Recognition of a polar strand surface by a nanobody

A surface made of β-strands and lined with polar side chains poses a difficult problem. Its glutamines, threonines and charged groups are already well served by water, so a binder must replace the hydrogen bonds it displaces while finding enough nonpolar surface to bury. The site considered here, on the peptidoglycan-binding LysM protein of Cellvibrio sp. PSBB006, is of this kind, and the binder is a nanobody. All structures and outcomes are computed, and none has been checked by experiment.

Target sequence, possibly one domain of the protein: MIQFSIKPRLCVLAAKEEVCRDELEVTWAAEEARSLCLYQSGESMPLRCWENQTQGAYQFNITASTSVDFHLREEEGTQALGSEVFEVVYDQKKFRKQRRNPWSFF

Starting nanobody: QVQLVQSGGGLVQAGGSLRLSCAASVRISSFIFMGWYRQAPGKQRELVADINVFGKGSYADSGKGRFTISRDNAKNTVYLQMNRLKPEDTAVYYCHAPKKDGSSNDAWGQGTQVTVSS

The two are predicted to dock like this:
């Protein structure tokens, strides 16, 4: 069994912002020692690998305008052992104001 | 905001034992792992031991075989049992937990002095 976490996992873009910039902390834990790597999904090169560990952490800076997927995979494996998303969303107040005008009469 | 409050420590003769405690302001089962670091004067902070959510402990070579990390979910506390203490174990010990949702930083305890005399 493995747990995989990324913090923070949400960035809300304000009306004038085009990108999220943050420091992400990836953490994982396993019931037994594992040799595995962290990937940004769609990339062939791992961000970080661990050898014979029951847990790990890795901190890195991200700049993103859309959500970014990450996964853990054993070095020789092809299946993700766990997946997490750094979500990028728009500010809800911006859309709420534009779609509904409470002063509209008819 | 997570708070880690440490207790235990103090002065002990070489060969003695101490137990350090770290109580969290949130449930410790919500952390993927927690652990202990130490810092001796003029040295960098180094990992001593950590324990993960599955109950697996991991130990630095300096304390392997002498130190035992454990957790008590009911008391919301992580412990470091230190046996056969050596003067080289003299340091300030810090409890540590990684970021949680809504936090911008890892959590650290206030530090506990351990002094081992010969």
């Amino acid at each position: 069994m493995i747990q995989f976490s990324i913090k923070p996992r949400l960035c809300v873009l304000a009306a004038k912002e085009e990108v999220c910039r943050d420091e992400l902390e990836v953490t994982w834990a396993a019931e037994e020692a594992r040799s595995l790597c962290l990937y940004q999904s769609g990339e062939s090169m791992p961000l970080r690998c661990w050898e014979n560990q029951t847990q790990g952490a890795y901190q890195f800076n991200i700049t993103a305008s859309t959500s970014v997927d990450f996964h853990l995979r054993e070095e020789e494996g092809t299946q993700a052992l766990g997946s997490e998303v750094f979500e990028v969303v728009y500010d809800q107040k911006k859309f709420r104001k534009q779609r509904r005008n409470p002063w509209s009469f008819f | 905001q997570v708070q880690l409050v440490q207790s235990g420590g103090g002065l002990v003769q070489a060969g003695g034992s101490l137990r350090l405690s770290c109580a969290a302001s949130v449930r410790i089962s919500s952390f993927i792992f927690m652990g202990w670091y130490r810092q001796a004067p003029g040295k960098q902070r180094e990992l001593v031991a950590d324990i993960n959510v599955f109950g697996k402990g991991s130990y630095a070579d300096s304390g392997k075989g002498r130190f035992t990390i454990s957790r008590d979910n009911a008391k919301n506390t992580v412990y470091l049992q230190m046996n056969r203490l050596k003067p080289e174990d003299t340091a300030v010990y810090y409890c540590h937990a990684p970021k949680k949702d809504g936090s911008s930083n890892d959590a650290w305890g206030q530090g506990t002095q351990v002094t081992v005399s010969s």

Numbering runs sequentially along each chain and follows no antibody scheme. Residues belong to the binder unless marked as the target's. Each step modifies the best design so far, the incumbent, and is compared with it.

1. K56G and K99R are made together. K56 in CDR2 rests against target E31 and T54, while K99 in CDR3 lies against target K7 and E25, hydrogen bonding to the latter through its backbone. With both substitutions, the binder likely ranks far below the incumbent. No reliable pose emerges, so lost lysine packing and added arginine bulk remain equally possible causes.

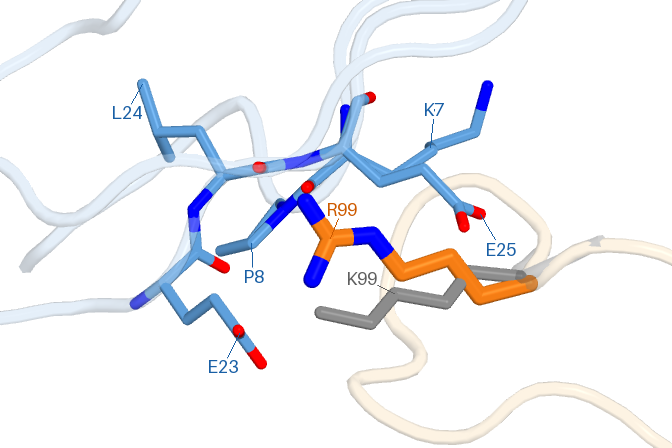
K99R, laid onto the earlier pose near target K7, E23 and E25, with the old side chain gray, the new one orange and target residues blue. Only one of the repeated predictions is pictured each time, with dashes for its possible hydrogen bonds; the description keeps to bonds found in a majority of the models.

2. S104T adds a methyl group to a CDR3 residue with no lasting target contact. Predicted binding is steady, and the incumbent stays. Threonine also remains clear of the target, which probably explains the indifference.

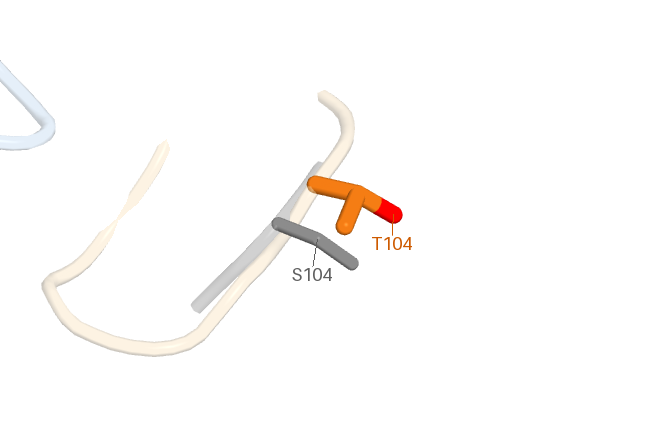
S104T, with no target residue near enough to draw.

3. K99R is paired with D101R. K99 adjoins target K7 and E25, and D101 in CDR3 forms salt bridges with target K7 and R9. The pair likely disfavors complex formation strongly. The pose is uncertain, but replacing a carboxylate with a cation beside basic residues plausibly turns attraction into repulsion. K99R may contribute as well.

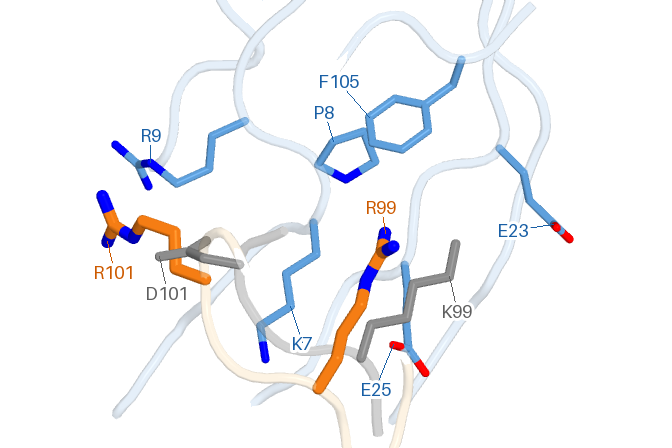
K99R and D101R with target K7, R9, E23 and E25.

4. F54L accompanies D106G. F54 in CDR2 spreads across target M1, I2, Q3, A29, A30 and E31, while D106 in CDR3 sits near the like charge of target E25. Binding drops sharply, per model, and the binder cannot be placed with confidence. Losing the broad ring, or loosening CDR3 with glycine, may outweigh any relief of repulsion.

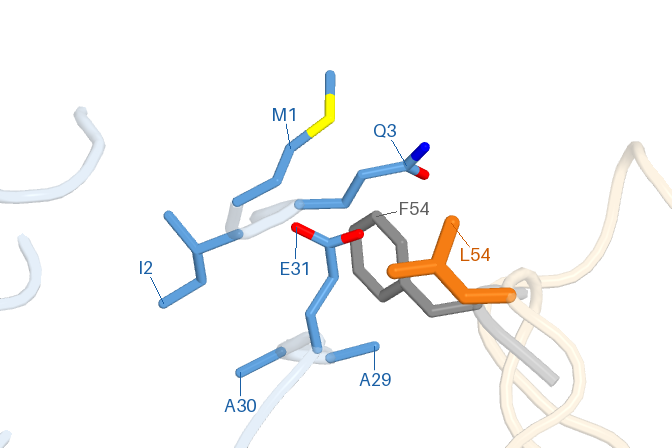
F54L, laid onto the earlier pose, with target M1 to Q3 and A29 to E31.

5. F54Y alone adds a hydroxyl to the ring covering that same patch. With tyrosine, the binder likely ranks far below the incumbent. No dependable structure shows why, but the site may lack room for the hydroxyl, or a partner to repay its desolvation.

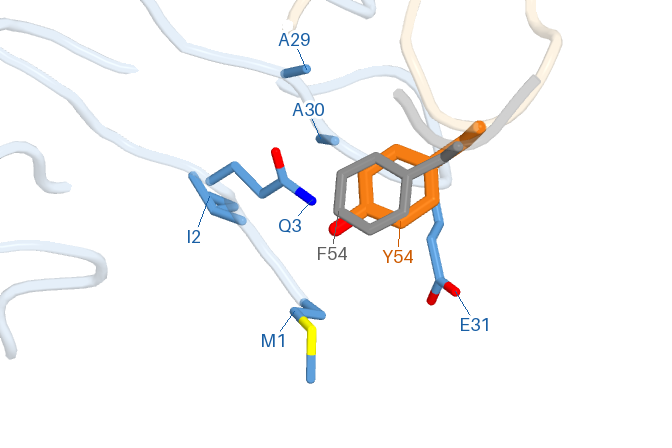
F54Y with target M1 to Q3 and A29 to E31.

6. S58L and K100L introduce leucines into CDR2 and CDR3. S58 has no persistent contact, and K100 only grazes target K7. Predicted binding is higher, and this design becomes the incumbent. L58 now lies against target Q55, while L100 still just brushes target K7. Added packing and removal of a cation near a basic patch are both plausible benefits, and this step cannot separate them.

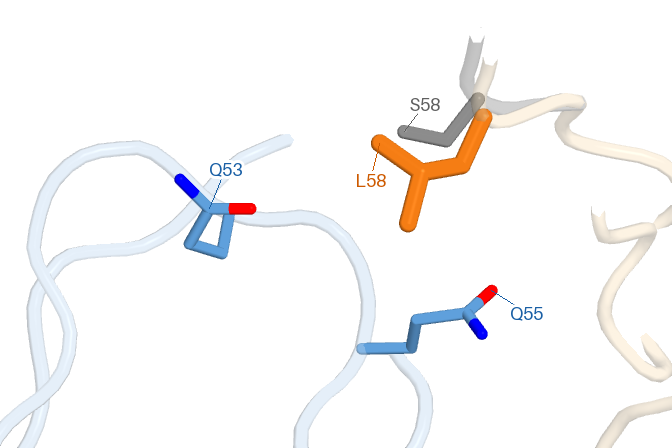
S58L with target Q53 and Q55.

7. K56N and D106H replace the lysine lying on target E31 and T54 and the aspartate near target E25. Together they likely disfavor complex formation by a wide margin. N56 keeps contact with target T54 and hydrogen bonds to the backbone of target A30 and E31, and H106 bonds to target E25. However, L58 leaves target Q55, and K99 loses its backbone bond to target E25. The new hydrogen bonds apparently fail to repay what is disturbed.

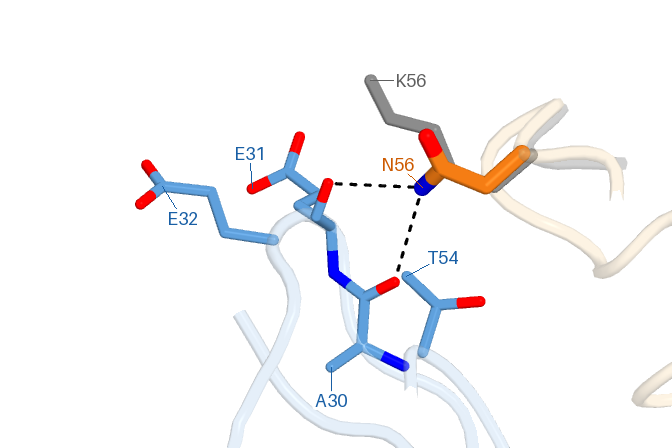
K56N with target A30, E31, E32 and T54.

8. V53Y enlarges a CDR2 residue that touches target Q3. Binding holds steady, per model, and valine is retained. Tyrosine meets the same glutamine, and I32 gains contact with target S5, but the larger ring seems to find little useful surface.

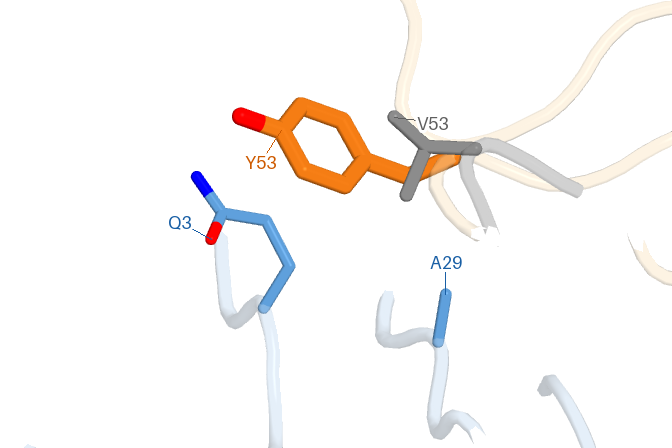
V53Y with target Q3 and A29.

9. P98A removes a CDR3 ring that rests on target T27. With alanine, the binder likely ranks far below the incumbent. That contact disappears, I32 leaves target Q3, and K99 loses both its packing on target K7 and its backbone bond to target E25. L100 instead reaches target Q3 and S5, and D106 pairs with target K7. This rearrangement suggests that proline holds the loop in a productive position.

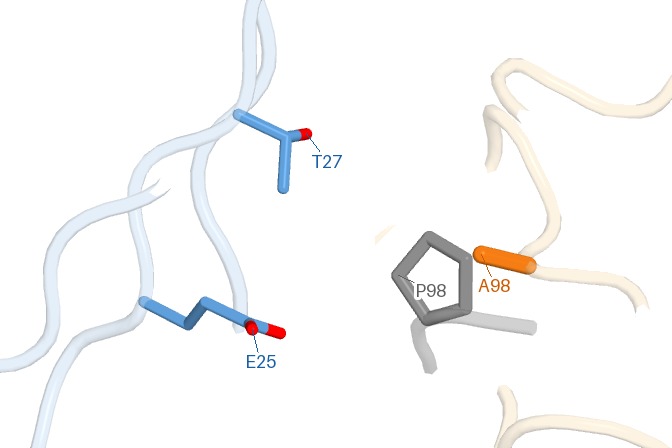
P98A with target E25 and T27.

10. D101F and D106A remove the carboxylate that bridges target K7 and R9 and the one near target E25. Computed binding is much lower, and no trustworthy pose results. Lost salt bridges are the simplest explanation, consistent with step 3, although neither step isolates D101.

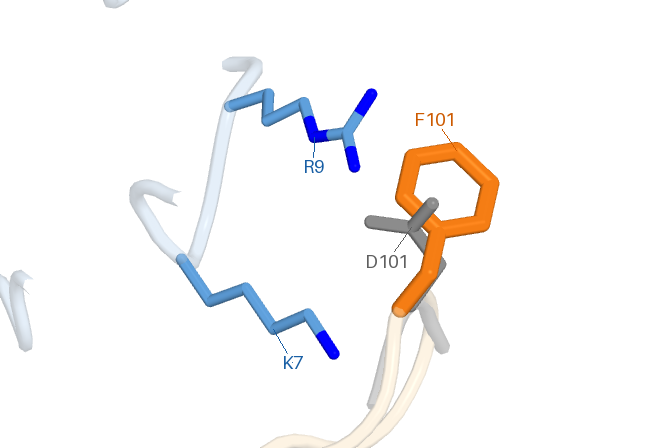
D101F with target K7 and R9.

11. F33I exchanges a CDR1 ring lying on target T27 and Q55 for a smaller, branched chain. The substitution likely favors complex formation and joins the incumbent. I33 contacts target Q55 and G56, I32 extends to target F4 and S5, and N52 gains a hydrogen bond to target Q55. F54 gives up target I2, and K56 gives up target E31. Less bulk may let the neighboring residues settle more closely onto the strands.

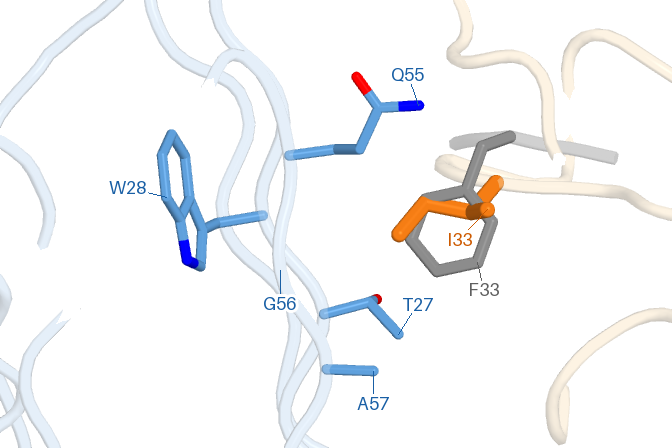
F33I with target T27, W28, Q55, G56 and A57.

12. N52L replaces a CDR2 amide that lies against target A29 and hydrogen bonds to target Q55 and the backbone of target A30 and T54. Modelled binding falls steeply, leaving the pose unresolved. Leucine is similar in size, but its side chain cannot hydrogen bond, so it probably leaves polar target groups covered and unsatisfied.

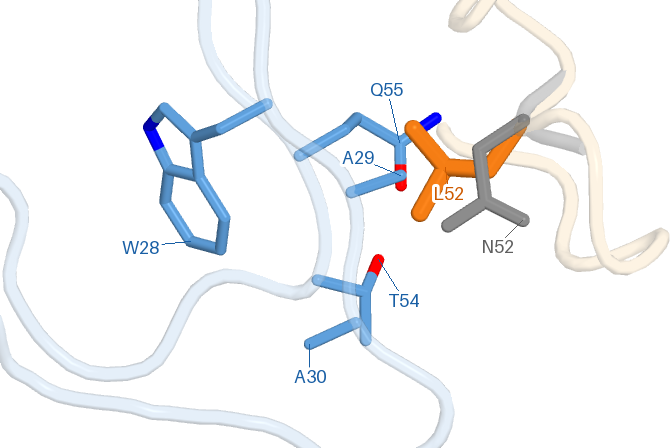
N52L, laid onto the earlier pose, with target A29, A30, T54 and Q55.

13. S104T is made in the current incumbent, where serine still lacks a stable contact. The variant likely ranks alongside the incumbent and is set aside. Threonine again finds no partner, as expected outside the interface.

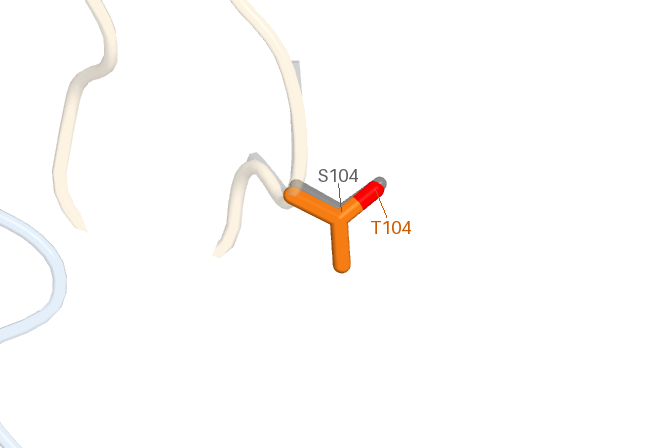
S104T, with no target residue within drawing distance.

14. P98V puts a branched side chain in place of the proline on target T27. Predicted binding is lower. Valine only skims target K7 and T27, I32 loses target F4 and S5, and I33 loses target G56. F54 regains target I2, and L100 moves onto target Q3 and S5, as it does with P98A. Valine may replace some of proline's bulk, but neither replacement supplies its backbone constraint.

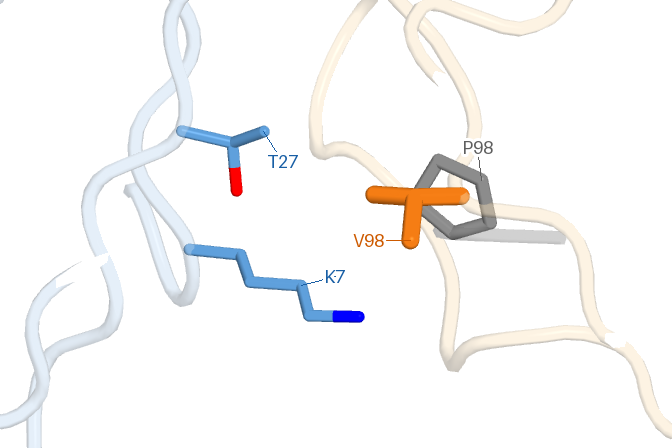
P98V with target K7 and T27, the old binder laid onto the new pose.

15. N105D places a charge at a CDR3 position with no regular target contact. It likely leaves complex formation unaffected and is not carried forward. The aspartate also makes no lasting contact, and is presumably too remote to exploit the target's basic residues.

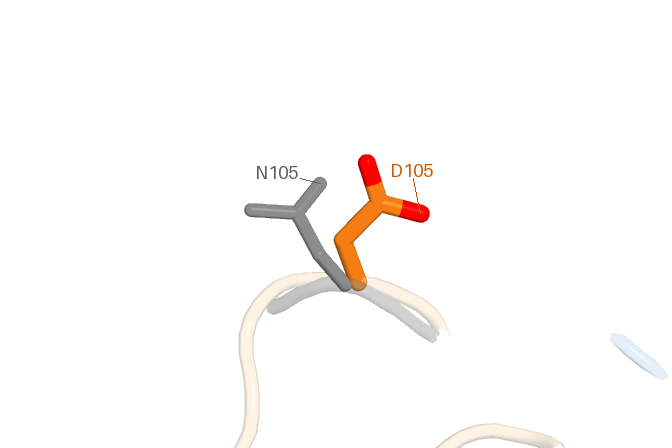
N105D, with no target residue close enough to show.

16. K99P replaces a lysine that lies along target K7 and E25, hydrogen bonds to the backbone of target E23, and uses its own backbone to bond to target E25. Binding drops greatly, per model. Proline makes only a backbone hydrogen bond to target K7, and packing is lost between I33 and target G56, P98 and target T27, and D101 and target K7. Removing both the long cationic chain and the backbone NH probably unseats the loop.

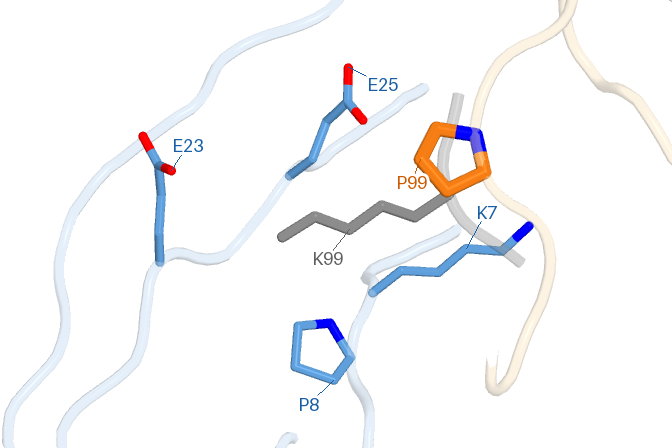
K99P with target K7, P8, E23 and E25.

17. V53I lengthens the side chain touching target Q3. With isoleucine, the binder likely ranks level with the incumbent, which is retained. The contact is unchanged, suggesting, as with tyrosine, that extra bulk here is tolerated without reward.

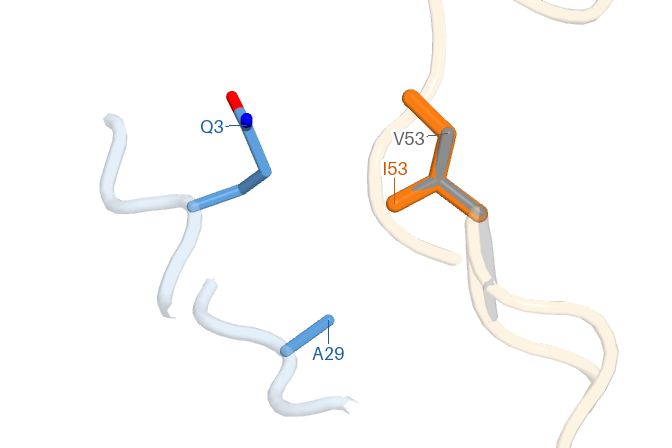
V53I with target Q3 and A29.

18. L58S, reverting the leucine on target Q55, is combined with S104T at a position free of steady contacts. Computed binding is about the same, so the incumbent stands. S58 only brushes target Q53 and Q55, and T104 stays clear. Since S104T alone appears neutral, L58 seems dispensable here. The gain in step 6 may owe more to K100L, or F33I may have reduced the need for L58.

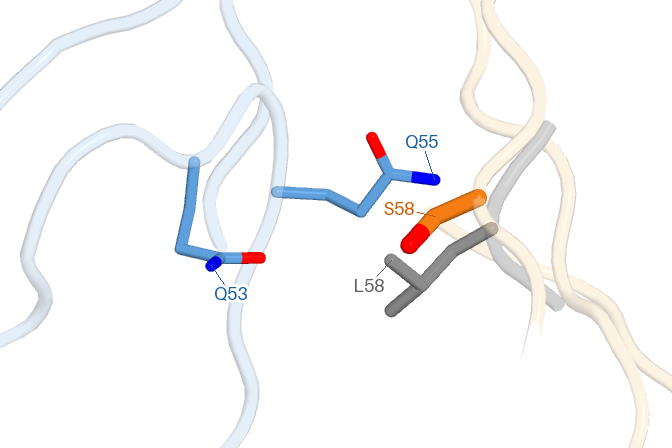
L58S with target Q53 and Q55.

The best design carries F33I, S58L and K100L. It is predicted to bind far better than the starting nanobody, with moderate confidence in the modelled interface.

Final sequence: QVQLVQSGGGLVQAGGSLRLSCAASVRISSFIIMGWYRQAPGKQRELVADINVFGKGLYADSGKGRFTISRDNAKNTVYLQMNRLKPEDTAVYYCHAPKLDGSSNDAWGQGTQVTVSS

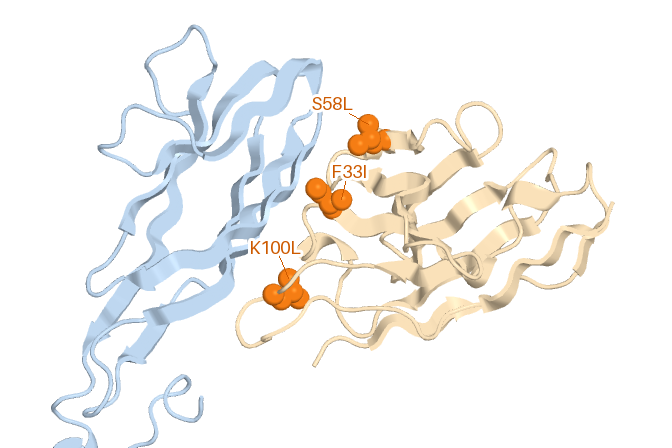
The final complex, with the target pale blue, the binder pale orange and the side chains changed by F33I, S58L and K100L as orange spheres.

The predictions favor a binder that combines closely fitted nonpolar groups with well-placed polar ones. In CDR1, I32 spans the strands around target Q3 and T27, and isoleucine suits position 33 better than phenylalanine. In CDR2, the preference is for phenylalanine at 54, without an added hydroxyl, and a hydrogen-bonding asparagine at 52, which joins D50 in engaging target Q55. In CDR3, it is for proline at 98, lysine at 99 beside target E23 and E25, and probably a carboxylate at 101 facing target K7 and R9. Leucines at 58 and 100 are favored as a pair, though 58 also accepts serine in the final design, and positions 53, 104 and 105 tolerate the substitutions tried.

The predictions argue against exchanging the amide at 52 for a hydrocarbon, removing proline from 98 or introducing it at 99. They also counsel caution at K56 and D106, whose replacements all fare badly, though always alongside another substitution. Even a visible charge conflict, such as that between D106 and target E25, gives no assurance that removing it will improve predicted binding.